Student: Our target is a nuclear transport factor 2 family protein from Alphaproteobacteria, with this sequence: MRHLLTAALFAPLLIAAAPAPDTDVRSAAKAFDQAQLSGDKAALERFLAQDFIIVRGSGKQVGREDFIAGWLTPGVTFEPLTIFDSVFVPLGPQAAIVGGRVELRGAENGKPFVERFHYSDVFAWRDGRWQVVFVQVTPTPAS

The starting design is a 91-residue minibinder: MMSRAGFDALRAEIRELLRALRSGELPPKEVRRRLERLIARSGLSDSTQARIRFVMGQASDDDPDDLAFYIERVLEIVDEEQREQEEEEEQ

Co-folded model of the target and the binder:
């Protein structure tokens, strides 16, 4: 008696699937905010994509090194961020825009200050982690 | 506490630096140095002076248009201090 051998058992199972993120982008955005406020250079270097750009309030476009240097200014400290008018725009499972309107409170050599802007951070899932690929900042008036 | 004339004079000096920057009469680094001295000698509050230093730290000295944008921000900050002072005087 001969058994019929089924040759088709596993052929269709080799469909390549796009990797899904294993962390929430909003948690990544919080950690990125904390890295900025604490001046954590190593964390900032891990978050920023190699092709990262930022457009500052002036319209000037700069890269990773200028962004990191701005958060590492000697004698400057920052308070926890207060975010208003939060923005979350999902762009599929591997990208999102995360932003909001903020009051950035800090001190320069012990002298307190506040600055106000609306930011938009574009996150992309690359190489198994959330990376920041683009930031745009718009200064906002006091209100 | 600055008078209204004091605020007017400070803004006029800042606008002259802005004009000199935009015309190319002064290089950006010299404009920054003069602005910093002007603010340090001003009657602006310590908090406002610290805010101005933070804002000016964002500007590039190798780009006059970038520096000019942040000097315009300084003018706005001066206006904000004057409004806050006038509101407190109304109480």
């Amino acid at each position: 008696m001969r058994h019929l051998l089924t040759a088709a058992l596993f052929a269709p199972l080799l469909i390549a699937a796009a990797p899904a993120p294993d962390t929430d982008v909003r948690s990544a955005a919080k950690a990125f905010d904390q890295a900025q406020l604490s001046g954590d250079k190593a964390a900032l270097e891990r978050f920023l994509a190699q092709d990262f750009i930022i457009v500052r309030g002036s319209g000037k476009q700069v890269g990773r090194e200028d962004f990191i240097a701005g958060w590492l200014t000697p004698g400057v400290t920052f308070e926890p961020l207060t975010i208003f008018d939060s923005v979350f725009v999902p762009l599929g499972p591997q990208a999102a825009i995360v932003g909001g309107r903020v009051e950035l409170r800090g001190a320069e050599n012990g002298k307190p200050f506040v600055e106000r802007f609306h930011y938009s951070d574009v996150f992309a899932w690359r190489d198994g982690r959330w990376q920041v690929v683009f930031v745009q900042v718009t200064p906002t008036p006091a209100s | 506490m600055m008078s209204r004339a004091g605020f007017d004079a400070l803004r006029a000096e800042i606008r002259e630096l802005l004009r000199a920057l935009r015309s190319g009469e002064l290089p950006p680094k010299e404009v920054r140095r003069r602005l910093e001295r002007l603010i340090a000698r001003s009657g602006l509050s310590d908090s406002t002076q610290a805010r101005i230093r933070f804002v000016m730290g964002q500007a590039s000295d190798d780009d006059p248009d970038d520096l000019a944008f942040y000097i315009e921000r300084v003018l706005e900050i001066v206006d904000e201090e004057q409004r806050e002072q006038e509101e407190e005087e109304e109480q």

How does it sit on the target?

Tutor: The structures and outcomes we discuss are all computed predictions about the interface, not measurements. The binder lays helices 3 and 4 against the target's strands and neighbouring loops. On helix 3, Phe54 nestles among target Phe78, Leu104, Phe113 and Glu115. Around it, binder Asp46, Arg51 and Arg53 form salt bridges with target Lys111, Glu115 and Glu108, respectively. Aspartates in the following binder loop pair with target Lys60, and helix 4 adds contacts through Asp66, Phe69 and Arg73.

Student: Should the Phe69Tyr/Arg73Lys mutant bind worse than the starting design?

Tutor: Yes, it is predicted to bind worse. In the starting design, binder Phe69 rests against target Gly57, Ser58 and Pro139, while Arg73 pairs with target Glu115 and also touches Pro139. The mutant cannot be placed reliably. An added hydroxyl or a shorter cationic side chain might spoil the fit, but their effects cannot be separated. The starting design remains the parent sequence, the best so far, on which each mutant is built.

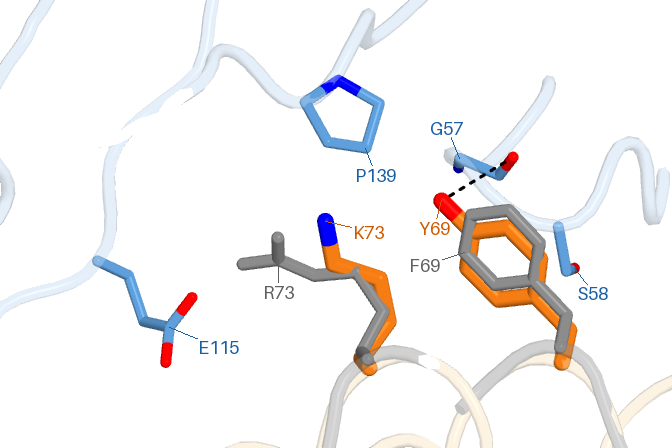
Phe69Tyr/Arg73Lys is shown with old side chains in gray, new ones in orange, and target Gly57, Ser58, Glu115 and Pro139 in blue. Here and below, any dashes link polar atoms that lie close in one sampled model; the text follows the consensus of the predictions, so the two can differ.

Student: What happens to binding with Ile77Arg?

Tutor: It is predicted to fall sharply. Binder Ile77, on helix 4, has no steady contact with the target, and the mutant has no dependable docked position, so contacts don't explain this. Perhaps a long, charged side chain disturbs the binder's own hydrophobic packing.

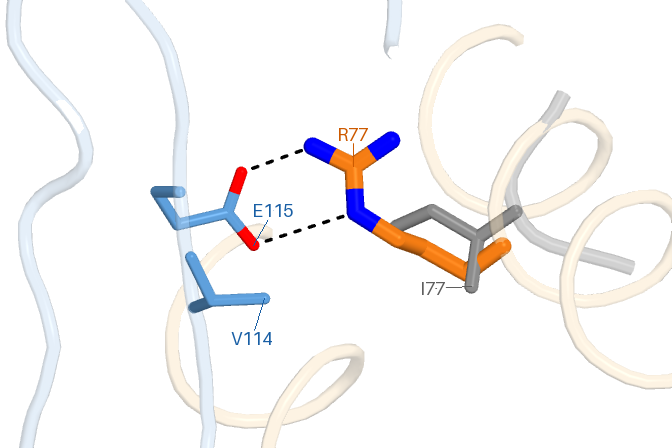
Ile77Arg is shown with target Val114 and Glu115.

Student: Is binding impaired by Val55Thr?

Tutor: Yes, severely, in the prediction. Binder Val55, on helix 3, only grazes target Glu115, yet the mutant's placement becomes uncertain. Threonine has nearly the same shape but trades a methyl for a hydroxyl, which suggests that this spot beside Phe54 needs to be nonpolar.

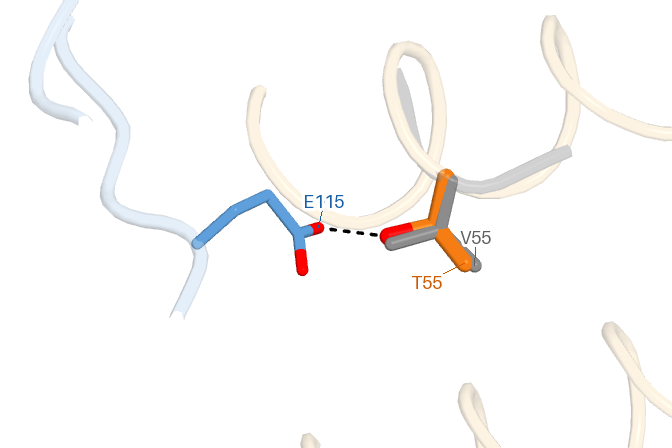
Val55Thr appears beside target Glu115.

Student: Should Gly57Arg bind worse than the parent sequence?

Tutor: No, it is predicted to bind far better. The binder's Gly57, on helix 3, makes no lasting target contact. Arginine reaches target Thr73 and forms a salt bridge with Glu108, which already pairs with binder Arg53. Elsewhere, binder Ser60 and Tyr70 settle against target Lys60 and Ser58, respectively, and binder Glu80 pairs with target Arg116. The added reach and complementary charge probably help, and replacing a flexible glycine may also steady the helix. This mutant becomes the parent sequence.

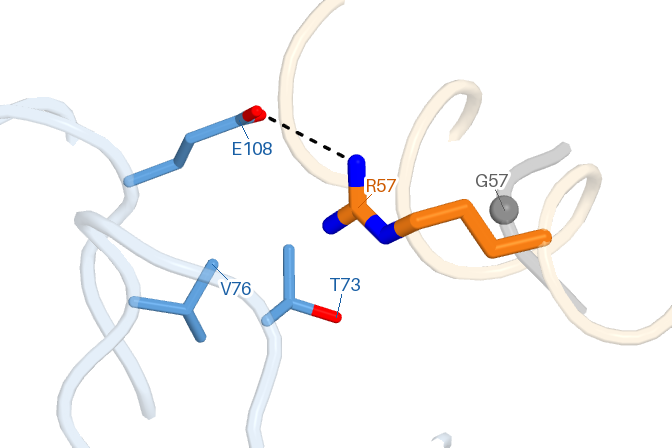
Gly57Arg is shown with target Thr73, Val76 and Glu108.

Student: What does Gln58Glu do to binding?

Tutor: Predicted binding stays about the same. Binder Gln58, on helix 3, hydrogen-bonds to target Arg56 through its backbone, and that bond survives the change of side chain. Glutamate also leans against Arg56, but forms no salt bridge despite its opposite charge. The mutation is not kept.

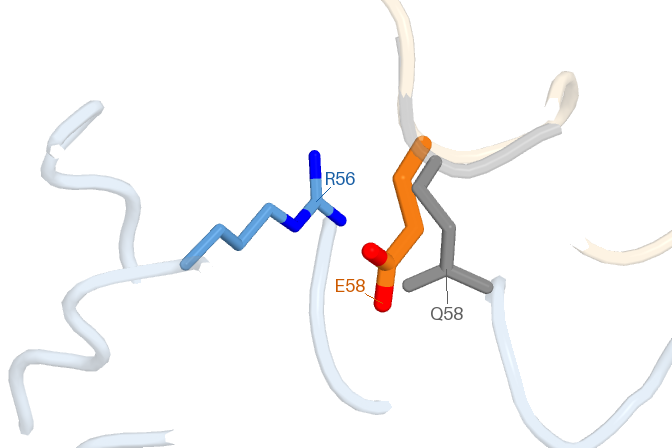
Gln58Glu appears beside target Arg56.

Student: Is binding impaired by Asp46Asn/Arg51Pro?

Tutor: Yes, it is expected to be much weaker. On helix 3, binder Asp46 pairs with target Lys111. Binder Arg51 touches target Val114, hydrogen-bonds to its backbone and pairs with Glu115, though it lies near the like-charged target Arg116. The mutant has no trustworthy pose. Asparagine removes a charge, while proline removes the arginine's bonding groups and can distort a helix, so either could be responsible.

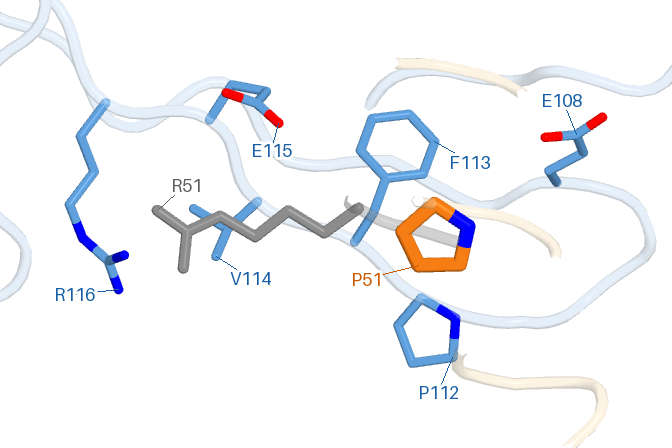
The Arg51Pro mutation is shown with target Glu108 and the stretch from Pro112 to Arg116.

Student: Should Arg51Val/Phe69Lys bind worse than the parent sequence?

Tutor: Yes, far worse by prediction, and its position on the target is unresolved. Valine cannot reproduce the arginine's polar bonds to target Val114 and Glu115. Lysine puts a flexible, charged chain where a flat ring meets target Gly57, Ser58 and Pro139. Both contact helices change at once, so neither mutation can take the blame alone.

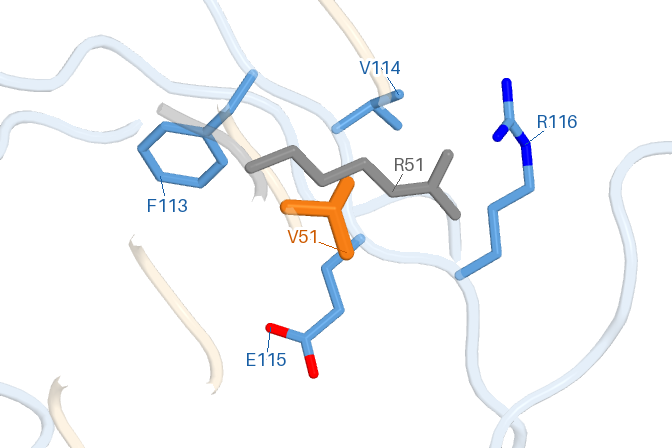
The Arg51Val mutation is shown with target Phe113, Val114, Glu115 and Arg116.

Student: What happens to binding with Arg41Gly?

Tutor: It is expected to stay put. Binder position 41 is on helix 2, and neither arginine nor glycine there engages the target. The parent sequence still carries only Gly57Arg.

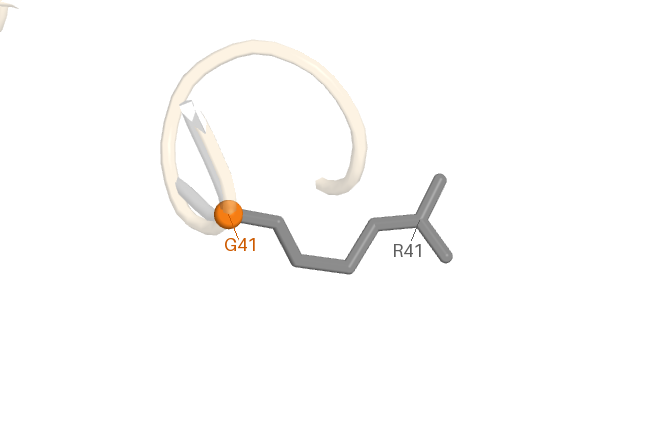
Arg41Gly is shown with no target residue close enough to draw.

Student: Is binding impaired by Ile14Leu/Phe69Trp?

Tutor: Not at all; predicted binding is enhanced. Binder position 14, on helix 1, makes no steady target contact before or after. Trp69 covers the same target Gly57, Ser58 and Pro139 as phenylalanine, while the salt bridge from binder Glu80 to target Arg116 is lost. A broader ring may fit these small loop residues better, though leucine could contribute through the binder's fold. Both mutations join Gly57Arg in the parent sequence.

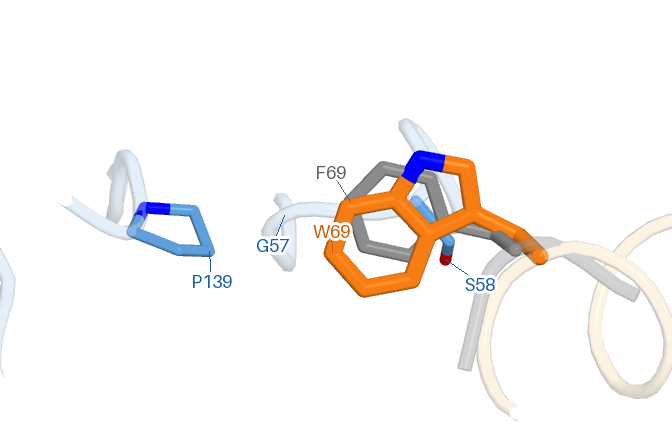
The Phe69Trp mutation is shown with target Gly57, Ser58 and Pro139.

Student: Should Arg51His/Glu87Ala bind worse than this new parent sequence?

Tutor: No, the prediction is about the same. Binder His51 keeps the hydrogen bond to the backbone of target Val114, replaces the Glu115 salt bridge with a hydrogen bond, and lies against Phe113 and Val114. The close approach of like charges at target Arg116 also goes, so gains and losses may cancel. Binder position 87, on helix 4, is off the interface either way. Neither mutation is kept.

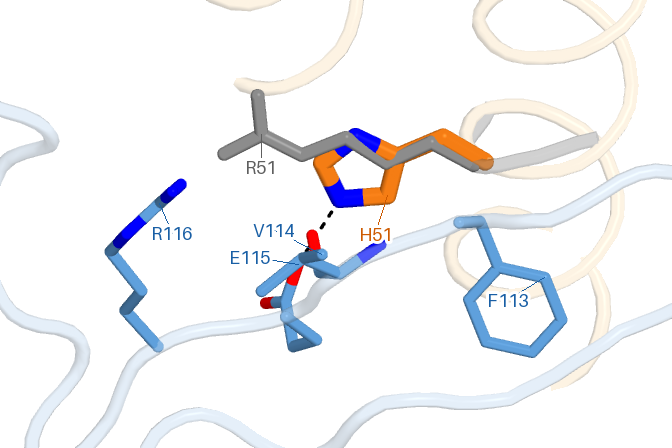
The Arg51His mutation is shown with target Phe113, Val114, Glu115 and Arg116.

Student: What happens to binding in the Tyr70Ile/Glu80Lys mutant?

Tutor: It is predicted to drop steeply. On helix 4, binder Tyr70 touches target Ser58, and isoleucine loses that contact. Binder Glu80 only brushes target Arg116 and Ala142; lysine rests against Ala142 but brings a positive charge near Arg116. Lost aromatic packing and new repulsion are both plausible causes.

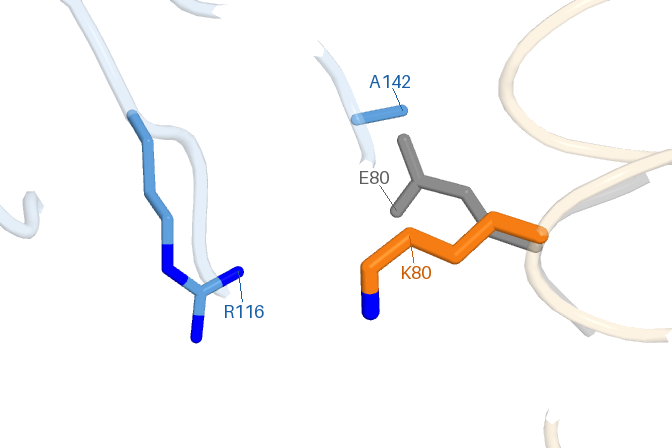
The Glu80Lys mutation is shown with target Arg116 and Ala142.

Student: Is binding impaired by Arg51Lys/Arg53Tyr?

Tutor: Yes, a large loss is predicted. Binder Lys51 retains the bonds to target Val114 and Glu115, and remains near Arg116. Binder Tyr53 still touches target Glu108 but cannot form the arginine's salt bridge. Binder Ser47 also loses its hydrogen bond to the backbone of target Pro112. The missing charge pair is a reasonable suspect, although neither mutation is tested alone.

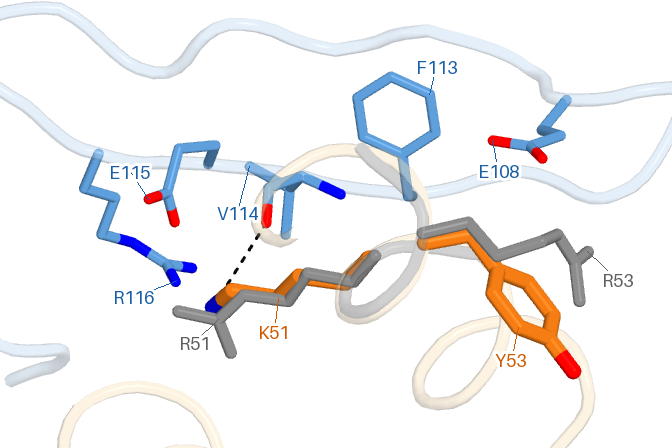
Arg51Lys/Arg53Tyr is shown with target Glu108 and the stretch from Phe113 to Arg116.

Student: Should Arg51His/Glu84Arg bind worse than the parent sequence?

Tutor: No, it is expected to bind about as well. Histidine again touches target Phe113 and hydrogen-bonds to Glu115 and the Val114 backbone. Binder position 84, on helix 4, has no steady target partner with either charge. Contacts from binder Ala50 to target Phe113 and from binder Phe54 to target Leu104 drop out without evident cost. The parent sequence stands.

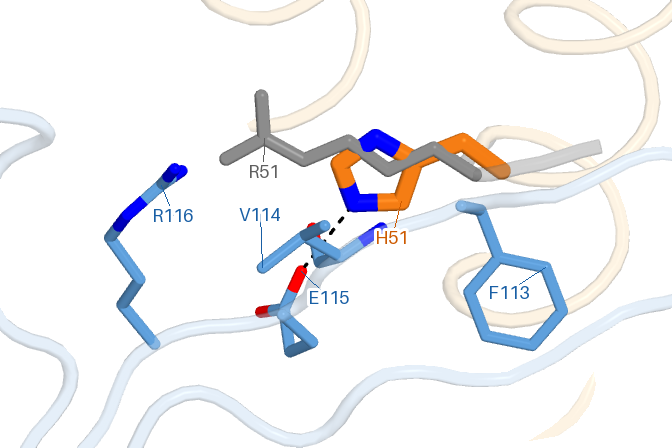
The Arg51His mutation appears alongside target Phe113 through Arg116.

Student: What happens with Arg51His alone?

Tutor: Computed binding holds about level. Histidine makes the same two hydrogen bonds and meets target Phe113, while binder Ala50 loses its contact with that ring. With the mutation isolated, we can infer that the salt bridge from position 51 to target Glu115 is replaceable when these other contacts are present. There is no clear gain, so arginine stays.

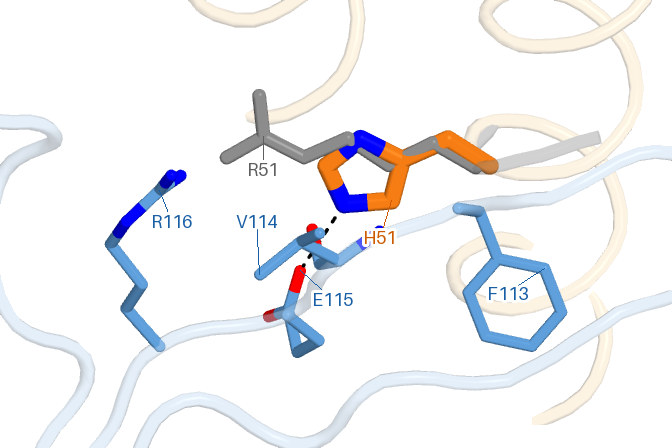
Arg51His is shown beside target Phe113, Val114, Glu115 and Arg116.

Student: Is binding impaired by Arg51His/Glu90Ala?

Tutor: No, it is predicted to be preserved. The contacts shift just as they do with histidine alone. Binder position 90, at the far end of helix 4, does not engage the target as glutamate or alanine. This pair is not carried forward.

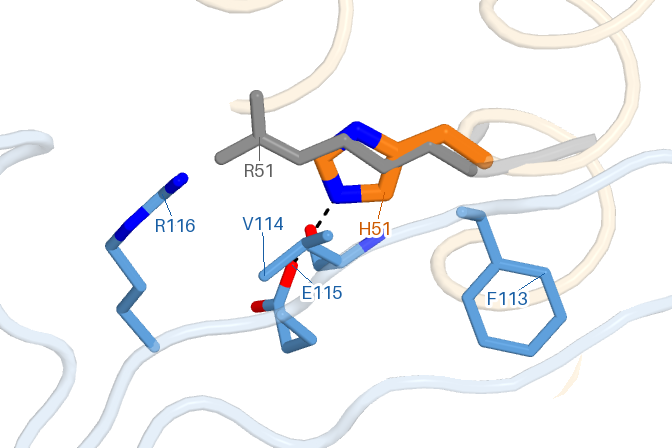
The Arg51His mutation is drawn with target residues Phe113 to Arg116.

Student: Should Glu87Ala by itself bind worse than the parent sequence?

Tutor: No, its modelled binding is about the same. Neither side chain at this helix 4 position makes a steady target contact, so the charge seems dispensable there. The parent sequence is unchanged.

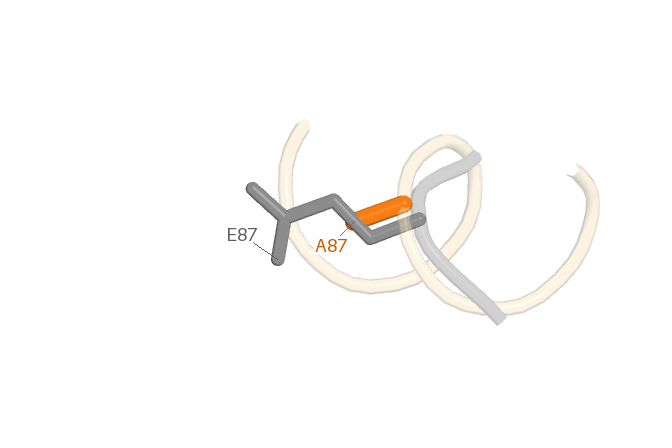
Glu87Ala is shown with no target residue near enough to include.

Student: What happens to binding with Arg57Thr/Tyr70Asp?

Tutor: It is predicted to go down a long way. Binder Thr57 still touches target Thr73 but loses the salt bridge to Glu108, and binder Asp70 gives up the contact with target Ser58. Binder Ser60 and Trp69 also lose their packing against target Lys60 and Pro139, respectively. A new contact between binder Phe54 and target Val76 apparently cannot compensate. This undoes several contacts that arrive with Gly57Arg, though each mutation's share is unknown.

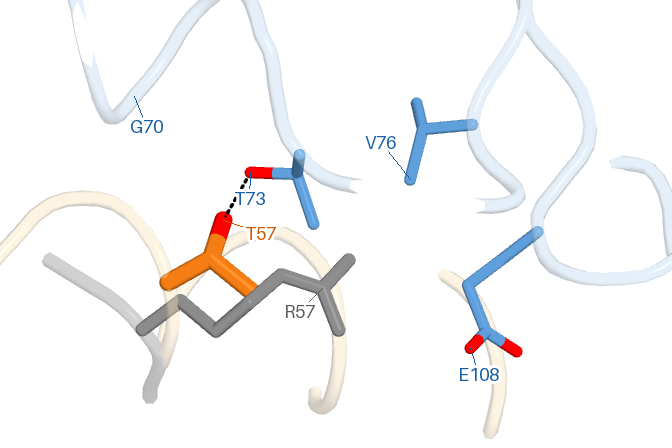
The Arg57Thr mutation is shown with target Gly70, Thr73, Val76 and Glu108.

Student: Is binding impaired by Met1Pro?

Tutor: No, it is preserved in the prediction. The binder's first residue lies in a loop, where neither methionine nor proline has a steady target contact. Methionine stays.

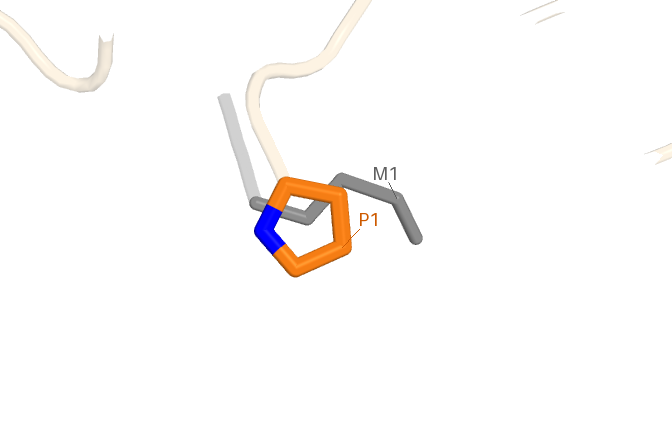
Met1Pro is shown with no target residue within drawing range.

Student: Should Arg41Gly bind worse now that the parent sequence includes Ile14Leu/Phe69Trp?

Tutor: No, predicted binding is again about the same. This helix 2 position remains off the interface with either residue, and the mutation is not adopted.

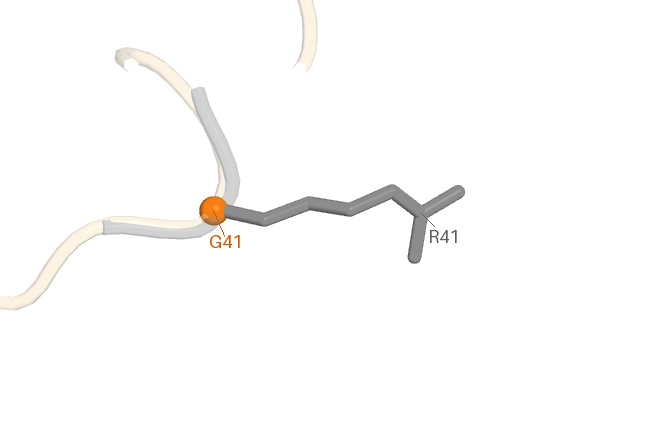
Arg41Gly appears without target residues, as none is close enough to draw.

Student: Which design comes out best overall?

Tutor: The Ile14Leu/Gly57Arg/Phe69Trp mutant. It is predicted to bind far better than the starting design, and its interface is modelled with confidence.

Its sequence is: MMSRAGFDALRAELRELLRALRSGELPPKEVRRRLERLIARSGLSDSTQARIRFVMRQASDDDPDDLAWYIERVLEIVDEEQREQEEEEEQ

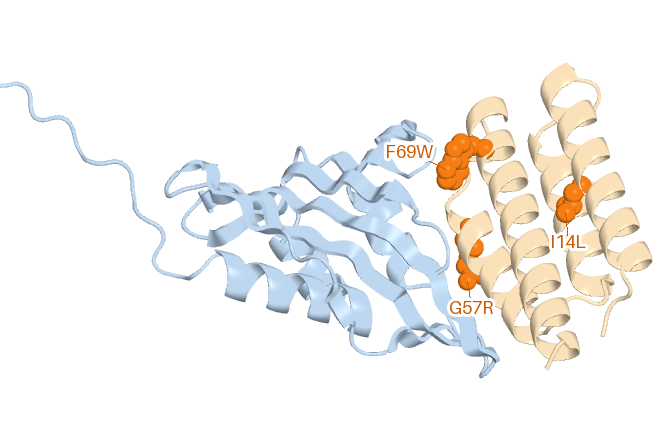
The whole final complex is shown with the target in pale blue, the binder in pale orange, and the side chains changed by Ile14Leu/Gly57Arg/Phe69Trp as orange spheres.

Student: So what does this target want from a binder?

Tutor: The predictions favor aromatic contacts surrounded by matched charges. On binder helix 3, Phe54 meets the hydrophobic patch of target Phe78, Leu104 and Phe113. Long, positive side chains at binder positions 53 and 57 pair with target Glu108, and Arg57 is the clearest single gain. Binder Asp46 and Asp63 complement target Lys111 and Lys60. Binder position 51 accepts arginine or histidine, each bonding to target Glu115 and the Val114 backbone.

On binder helix 4, they favor a large ring at position 69 against target Gly57, Ser58 and Pro139, although tryptophan's advantage is seen only together with Ile14Leu. Binder Asp66 and Tyr70 meet target Ser58, and binder Arg73 pairs with target Glu115. Some of these residues, including Phe54, are never mutated, so their case rests on modelled contacts alone.

The predictions argue against polar threonine at binder position 55 and charged arginine at 77, even though the original hydrophobic residues hardly meet the target. More tentatively, since the evidence comes from paired mutations, they discourage proline or valine at 51, removing the charge at 53, losing the rings at 69 or 70, and putting a positive charge at 80 near target Arg116. The changes tried at binder positions 1, 41, 84, 87 and 90, all off the interface, make little predicted difference.